Review of a minibinder against ribonuclease HII

Target, ribonuclease HII: MLVLGIDEAGRGACIGPMVIAGVLVRKQDEGRLKKLGVRDSKELSPSQRKRLAKEIEKIAKDIIIQKIGPCRIDAYRKEGINLNQLECMKFADIINLLSPDLAIVDCPQVSTGKFEKFLKKMLRVKTELKVENYAERWPAVAAASIIAKVKRDSEIEELKKKYGFRGSGYPGDPETQEWLENWIKNHKDFPDCVRKTWENVKELKKSRFSLLAWLKRI

Starting binder: MHKIIAIEKIRLVPASEAPQDFGDHEYAVKITYQRYDPEDTDKYTNVIEYFPESYSPAEIGKLL

In silico complex, binder last:
């Protein structure tokens, strides 16, 4: 029996990709993940998550990661596809490619029934679904959460090297907000690593435009 | 068969774009992804693969 856990990282970030991970395991290996402490991943330090990611990579039968960059997220949103729909489409891609007996997914929206119904329409395989709001209690989903977080952090580190960016990439992070403010002061627009349809990003660009319009009259 | 991959894109493209001869197929499934080195998952190879439009997602998944 093959069990697939799916989760994402970086859904709410304004910088960098959203990362979705699917971790396929044999049912007998779920106990091994639990013994490693994968179930309680929220309490893990960043270094513990990196170490557990290496152990998950050894135990898993297969792992599929999907990295969805800011430009693509913005394009979907401009077409009227919200983040819940986008995640559902990518969850379906992973399930269809791995063909598990059971897929357990962390539902990004309150209504698990609506999400499951939409997901089933896109499946091309015979897979039993578990769609839950707190799916990290299942070892395969907790493993997917760790893989997604570690992979997204790696992407953020590359962006830090390229742009001198500091912070987590989330709107609520003061270092992220400070970097965005400084960038738009010195450039016409944000770089491709920024999700330009996010409200905090649009507000910063609007403020710059208003100041420039005023100063040009002088 | 132990695979760790990161999928960048899955697209339906004209079969003529593929380097293989897909016969009478009008389209191919193009998958752009990274295949990670199982001994050092900080290292990867960029891969582009094409499959006939008649392949199921499950068949494609076995071949990645």
């Amino acid at each position: 029996m093959l069990v697939l856990g799916i989760d994402e990282a970086g859904r709410g970030a304004c910088i960098g990709p959203m990362v979705i991970a699917g971790v396929l395991v044999r049912k007998q290996d779920e106990g091994r993940l639990k013994k490693l402490g994968v179930r309680d991943s929220k309490e893990l330090s960043p270094s513990q998550r990196k170490r557990l990611a290496k152990e998950i990579e050894k135990i898993a039968k297969d792992i599929i990661i999907q990295k969805i960059g800011p430009c693509r997220i913005d394009a979907y949103r401009k077409e009227g596809i919200n983040l819940n729909q986008l995640e559902c489409m990518k969850f379906a891609d992973i399930i269809n490619l791995l063909s598990p007996d059971l897929a357990i997914v962390d539902c990004p929206q309150v209504s698990t029934g609506k999400f499951e119904k939409f997901l089933k329409k896109m499946l091309r395989v015979k897979t039993e679904l578990k769609v839950e709001n707190y799916a990290e209690r299942w070892p395969a989903v907790a493993a997917a959460s760790i893989i997604a977080k570690v992979k997204r952090d790696s992407e953020i580190e590359e962006l830090k090297k390229k742009y001198g960016f500091r912070g987590s990439g989330y709107p609520g992070d003061p270092e992220t907000q400070e970097w965005l403010e400084n960038w738009i002061k010195n450039h016409k627009d944000f770089p491709d690593c920024v999700r330009k349809t996010w409200e905090n990003v649009k507000e910063l660009k609007k403020s710059r435009f208003s100041l420039l319009a005023w100063l040009k009259r002088i | 068969m132990h695979k760790i991959i990161a999928i960048e894109k899955i697209r339906l493209v004209p079969a003529s774009e593929a380097p293989q001869d897909f016969g009478d197929h009008e389209y191919a499934v193009k998958i752009t992804y990274q295949r990670y080195d199982p001994e050092d998952t900080d290292k990867y190879t960029n891969v582009i693969e094409y499959f006939p439009e008649s392949y199921s997602p499950a068949e494609i998944g076995k071949l990645l």

All structures and outcomes described here were computed from predicted models of the binding interface, and none was measured.

1. Introducing proline 57 to alanine together with leucine 64 to phenylalanine gave a large decline in predicted binding. In the starting binder, Pro57 sat in the helix and rested against the target's Asn96 and Arg124, while the terminal Leu64 only grazed the target's Leu97. The mutant could not be placed reliably on the target, and neither mutation could be blamed separately. The starting design remained the template, the best design so far and the basis for the next mutant.

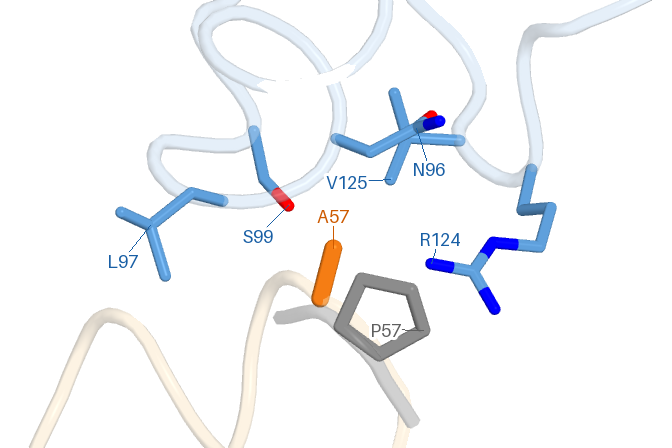
Proline 57 to alanine, with the old side chain in gray, the new one in orange, and the target's Asn96, Leu97, Ser99, Arg124 and Val125 in blue. Each close-up shows one of several predicted models, with close polar atoms joined by dashes; the discussion ignores those that don't recur across predictions.

2. The model said that isoleucine 5 to glutamine weakened the interface. Ile5, in the binder's first strand, paired through its backbone with the target's Ile63 and Ile65 and laid its side chain on the intervening Ile64. Glutamine kept the pairing, but both it and the binder's Ile7 lost their packing against Ile64. A polar amide probably suited this hydrophobic spot poorly, and a new contact from the binder's Ile10 to the target's Asp93 did not compensate. The mutation was dropped.

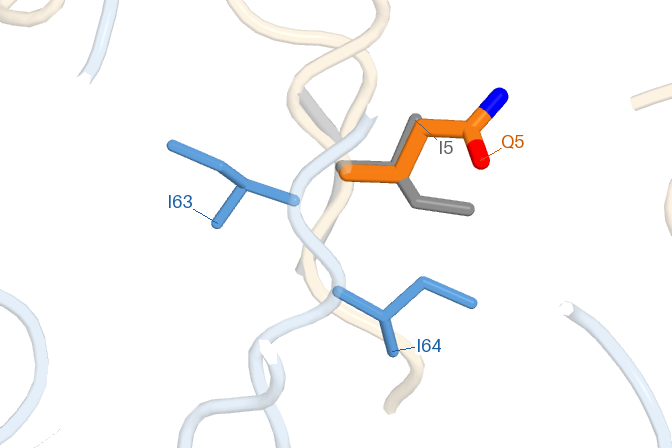
Isoleucine 5 to glutamine, beside the target's Ile63 and Ile64.

3. Taken on its own, tyrosine 36 to glutamine appeared to disfavor predicted binding strongly. Tyr36, in the binder's second strand, had hydrogen-bonded to the target's Lys151. Glutamine bonded instead to the target's Glu57, which lost its hydrogen bond and packing with the binder's Thr41. The smaller side chain may thus have given up its own role and disturbed a neighbor's. The template kept tyrosine.

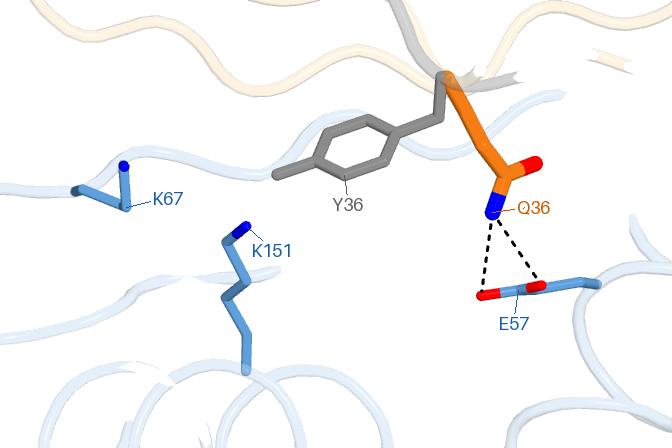
Tyrosine 36 to glutamine, with the target's Glu57, Lys67 and Lys151.

4. Introducing histidine 2 to lysine brought an improvement in predicted binding. From the loop ahead of the binder's first strand, His2 had hydrogen-bonded to the backbone of the target's Glu57 and Ala60. Lysine kept those bonds and also reached the backbone of the target's Lys58. A target helix ends here, and its exposed carbonyl oxygens probably suited a positive charge on a long, flexible side chain. This mutant became the template.

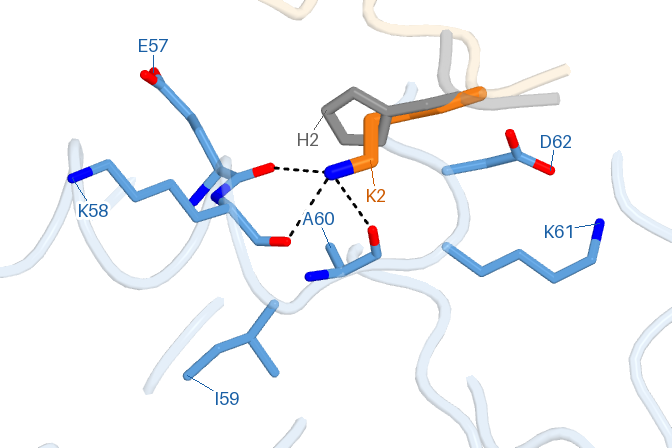
Histidine 2 to lysine, beside the target's stretch from Glu57 to Asp62.

5. According to the model, aspartate 42 to tryptophan weakened the interface. Asp42, in a binder loop, had formed a salt bridge with the target's Lys54. Tryptophan only brushed that lysine, and the binder's Thr41 lost its hydrogen bond to it as well. A bulky, neutral ring was apparently a poor substitute for a carboxylate facing a positive charge, and the template stayed as it was.

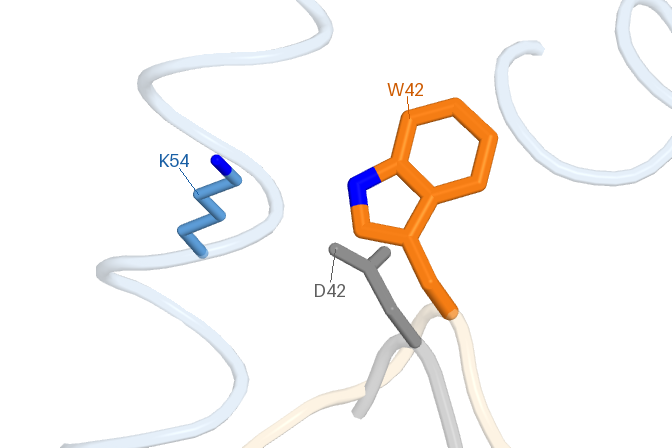
Aspartate 42 to tryptophan, near the target's Lys54.

6. By itself, tyrosine 36 to glycine appeared to disfavor modelled binding heavily. In this template the binder's Tyr36 made only light contact with the target's Lys151. Glycine had no lasting target contact, and the binder's Ile5 came off the target's Ile64. Since glutamine had also fared badly, the ring may have mattered for supporting the binder's sheet, beyond any bond from its hydroxyl. Tyrosine was retained.

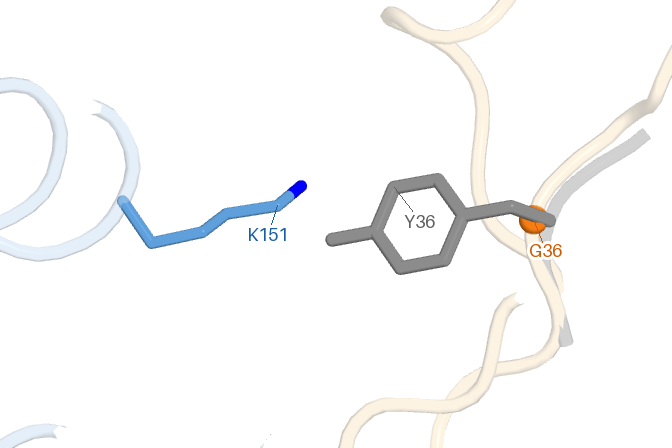
Tyrosine 36 to glycine, near the target's Lys151.

7. Changing isoleucine 5 to methionine produced a decline in predicted binding. Methionine preserved both the backbone pairing and the packing on the target's Ile64. Elsewhere, however, the binder's Lys3 lost its salt bridge to the target's Asp62, and the binder's Ile7 and Gln34 lost hydrogen bonds to the target's Lys67. Together with the glutamine result, this suggested that isoleucine's branched, strand-favoring shape mattered and that hydrophobicity alone was not enough. The mutation was not kept.

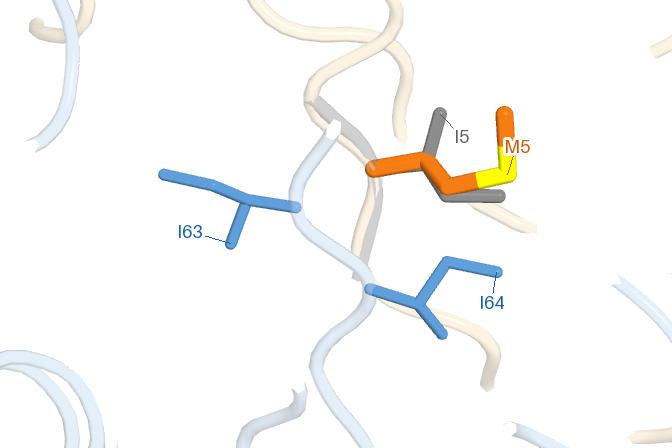
Isoleucine 5 to methionine, beside the target's Ile63 and Ile64.

8. The model said that glutamine 34 to leucine left the interface about as strong as before. Gln34, in the binder's second strand, had hydrogen-bonded to the target's Lys67, which leucine merely skimmed. The backbone bond from the binder's Ile7 to that lysine also disappeared. The contacts did not explain why these losses cost so little. With no clear gain, the template kept glutamine.

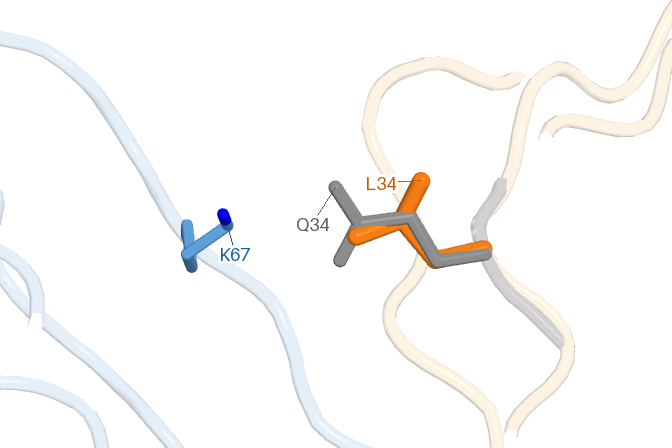
Glutamine 34 to leucine, near the target's Lys67.

9. Taken alone, lysine 2 to phenylalanine appeared to disfavor predicted binding severely. The binder's Lys2 had bonded to the backbone of the target's Glu57, Lys58 and Ala60, and a phenyl ring has no donor to do the same. That was a plausible cause, but the mutant had no trustworthy bound arrangement from which to read new contacts. Lysine stayed.

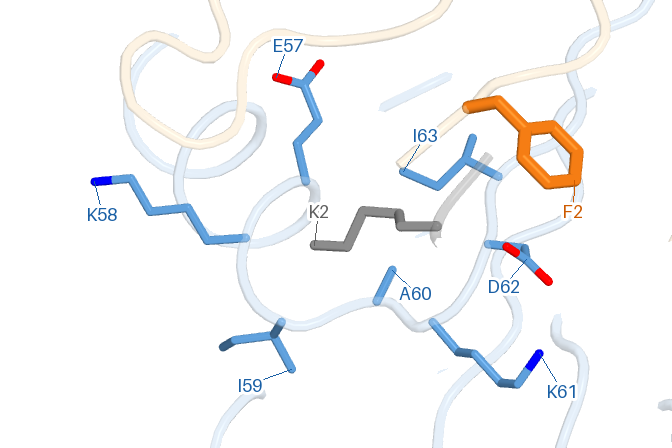
Lysine 2 to phenylalanine, laid onto the template's pose beside the target's Glu57 through Ile63.

10. Introducing proline 57 to valine led to a steep decline in predicted binding. The binder's Pro57 had nestled against the target's Asn96 and Arg124, whereas with valine the model settled on no reliable complex. Proline's compact, rigid ring may have shaped this part of the binder's helix to fit the target. That reading also fitted the earlier double mutant containing alanine here. The template was unchanged.

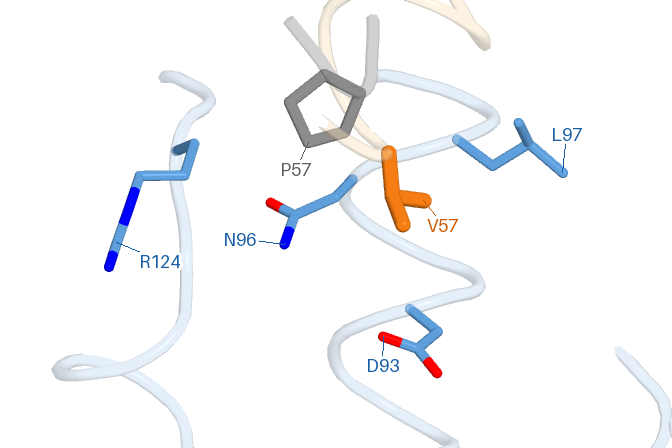
Proline 57 to valine, with the target's Asp93, Asn96, Leu97 and Arg124.

11. In the model, lysine 2 to tyrosine weakened the interface. Tyrosine leaned against the target's Lys61 but gave up the hydrogen bonds to the backbone at the end of the target's helix. The setback was smaller than with phenylalanine, yet both results suggested that an aromatic surface could not make up for those polar contacts. The mutation was set aside.

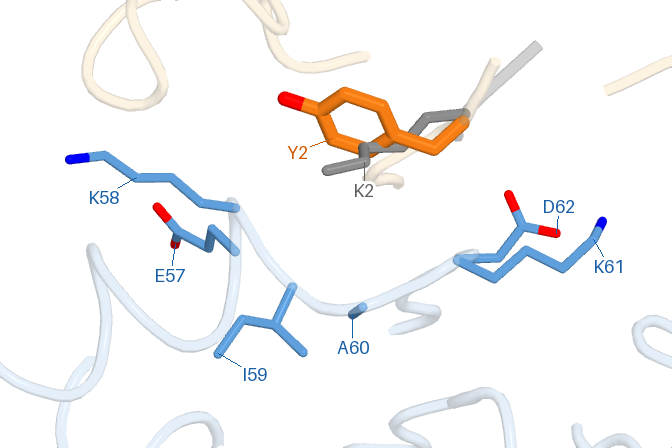
Lysine 2 to tyrosine, beside the target's Glu57 through Asp62.

12. On its own, glutamate 8 to arginine appeared to disfavor computed binding strongly. Glu8, in the binder's first strand, had been only in marginal contact with the target's Lys67, and the mutant yielded no dependable pose. So slight a contact hardly explained the result, though reversing the charge near the target's Lys67 and Arg72 may have turned attraction into repulsion. Glutamate remained in the template.

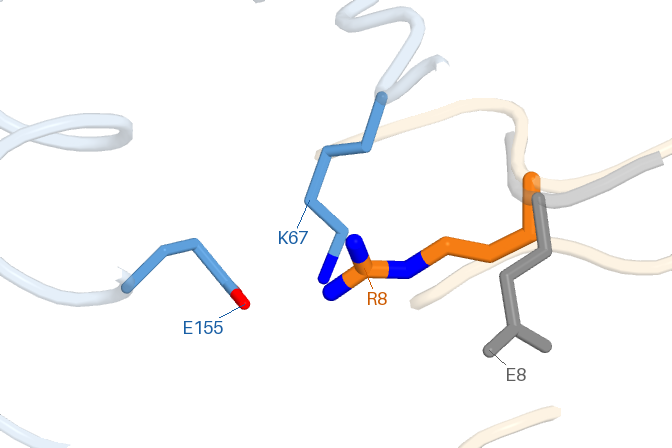
Glutamate 8 to arginine, laid onto the template's pose with the target's Lys67 and Glu155.

13. Combining lysine 3 to asparagine with isoleucine 4 to leucine gave a large decline in predicted binding. In the binder's first strand, Asn3 kept the backbone hydrogen bonds but lost the salt bridge and packing with the target's Asp62. Leu4, like isoleucine, lay against the target's Glu57 and Ile63. The binder's Met1 now packed there too, while its Lys2 lost the bonds to the target's backbone, suggesting a rearranged amino terminus. Neither mutation was tested separately, and neither was kept.

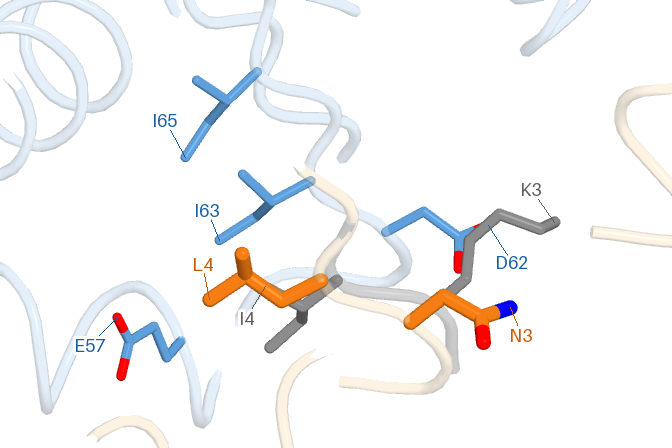
Lysine 3 to asparagine and isoleucine 4 to leucine, with the target's Glu57, Asp62, Ile63 and Ile65.

14. The model said that lysine 9 to asparagine strengthened the interface. Lys9, further along the binder's first strand, had scarcely met the target's Arg72, whereas asparagine hydrogen-bonded to it. The gain probably came from replacing a like charge with a neutral amide able to accept a bond from arginine. The mutant became the template, now carrying Lys2 and Asn9.

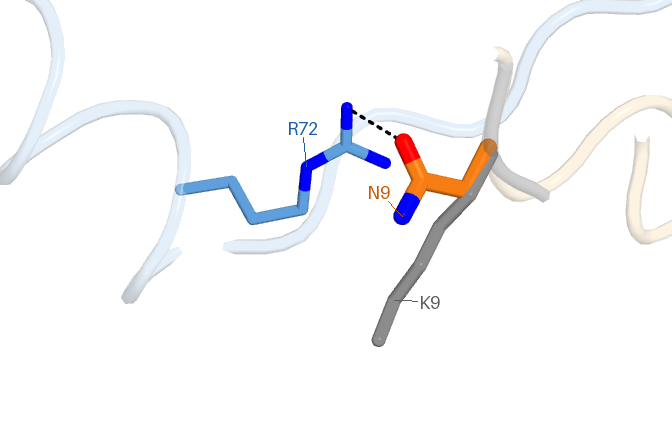
Lysine 9 to asparagine, near the target's Arg72.

15. Taken together, alanine 6 to valine and valine 47 to glutamate appeared to favor predicted binding. Ala6, in the binder's first strand, had packed against the target's Ile65, and the larger valine also reached the target's Lys151. Position 47, in the binder's third strand, had no persistent target contact before or after. The binder's Gln34 lost its bond to the target's Lys67, and the binder's Leu64 its packing on the target's Leu97. Fuller packing by valine was a plausible reason for the gain, but no mutant separated the two mutations. Both entered the template.

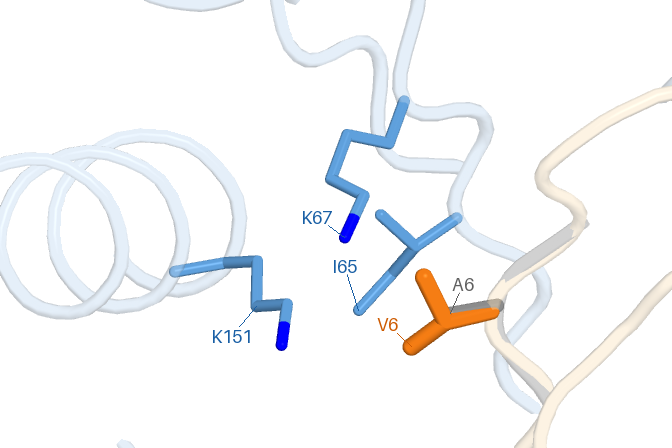
Alanine 6 to valine, with the target's Ile65, Lys67 and Lys151.

16. Introducing lysine 2 to tryptophan along with glutamate 8 to glutamine caused a sharp decline in predicted binding. Tryptophan traded lysine's hydrogen bonds for glancing contacts with the target's Glu57, Ala60, Lys61 and Asp62. In this template the binder's Glu8 had packed and formed a salt bridge with the target's Lys67, and its backbone had bonded to the target's Arg72. Neutral glutamine only grazed both. Either loss could have driven the result, and the pair was discarded.

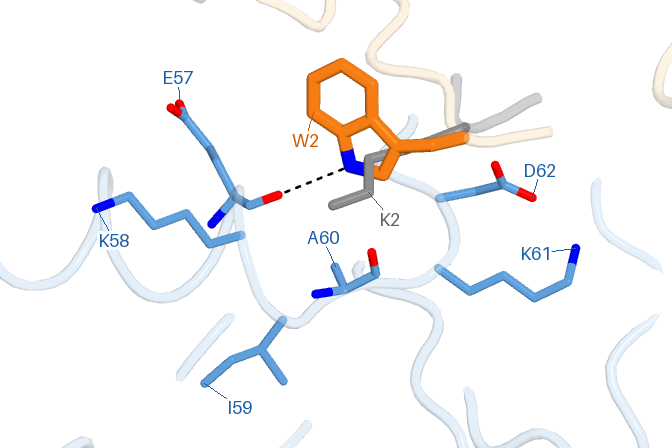
Lysine 2 to tryptophan, beside the target's Glu57 through Asp62.

17. By the model's account, methionine 1 to glutamate left the interface essentially intact. Both side chains, at the tip of the binder's opening loop, made only faint contact with the target's Asp62. The position was probably too peripheral for the added negative charge to matter, and the template kept methionine.

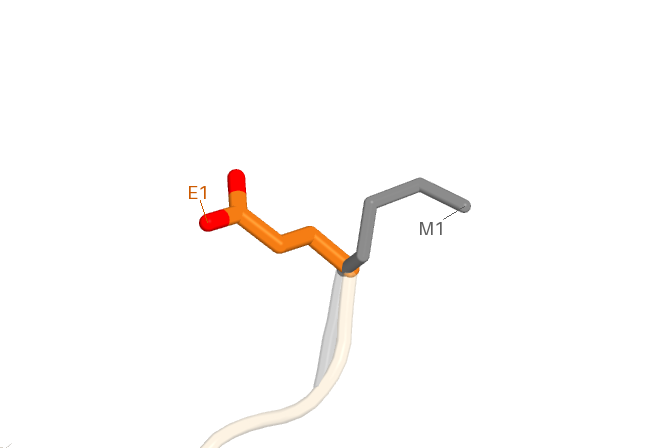
Methionine 1 to glutamate, with no target residue close enough to be drawn.

The best design overall was mutant 15, which carried histidine 2 to lysine, alanine 6 to valine, lysine 9 to asparagine and valine 47 to glutamate. It was predicted to bind far better than the starting design, and its interface was modelled with confidence.

Final binder: MKKIIVIENIRLVPASEAPQDFGDHEYAVKITYQRYDPEDTDKYTNEIEYFPESYSPAEIGKLL

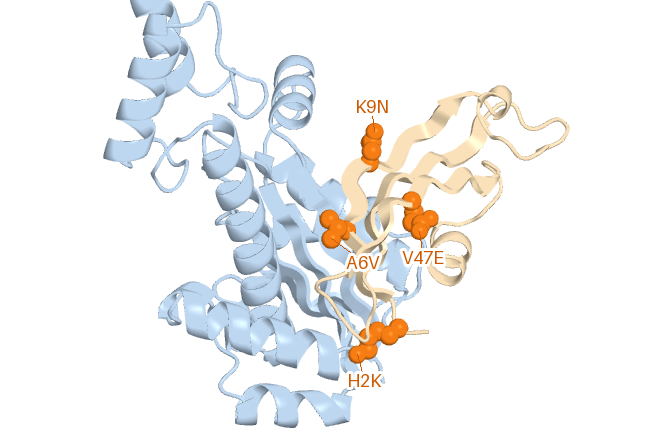
The whole final complex, with the target in pale blue, the binder in pale orange and the side chains that differ from the start as orange spheres.

The predictions favored a binder whose first strand paired with the target's, joining the backbone of binder positions 3, 5 and 7 to the target's Ile63, Ile65 and Lys67. Branched hydrophobic side chains filled binder positions 4 to 7 in the best design. Isoleucine at position 5 outperformed both glutamine and methionine, although its packing on the target's Ile64 was no longer evident in the final complex. The binder's Val6 was supported only in combination with its Glu47.

At the ends of that strand, the predictions favored polar side chains matched to the target. Lysine at binder position 2 met the backbone at the end of the target's helix, and lysine at 3 met the target's Asp62. Glutamate at 8 faced the target's Lys67, and asparagine at 9 its Arg72. Beyond the strand, the preferred design kept tyrosine at 36 by the target's Lys151, threonine at 41 and aspartate at 42 by its Lys54, proline at 57 against its Asn96 and Arg124, and isoleucine at 60 on its Leu97.

The predictions argued against large aromatic side chains at binder positions 2 and 42, positive charge at 8 and 9, and removal of the rings at 36 and 57. Binder positions 1 and 34 each tolerated the one substitution tried.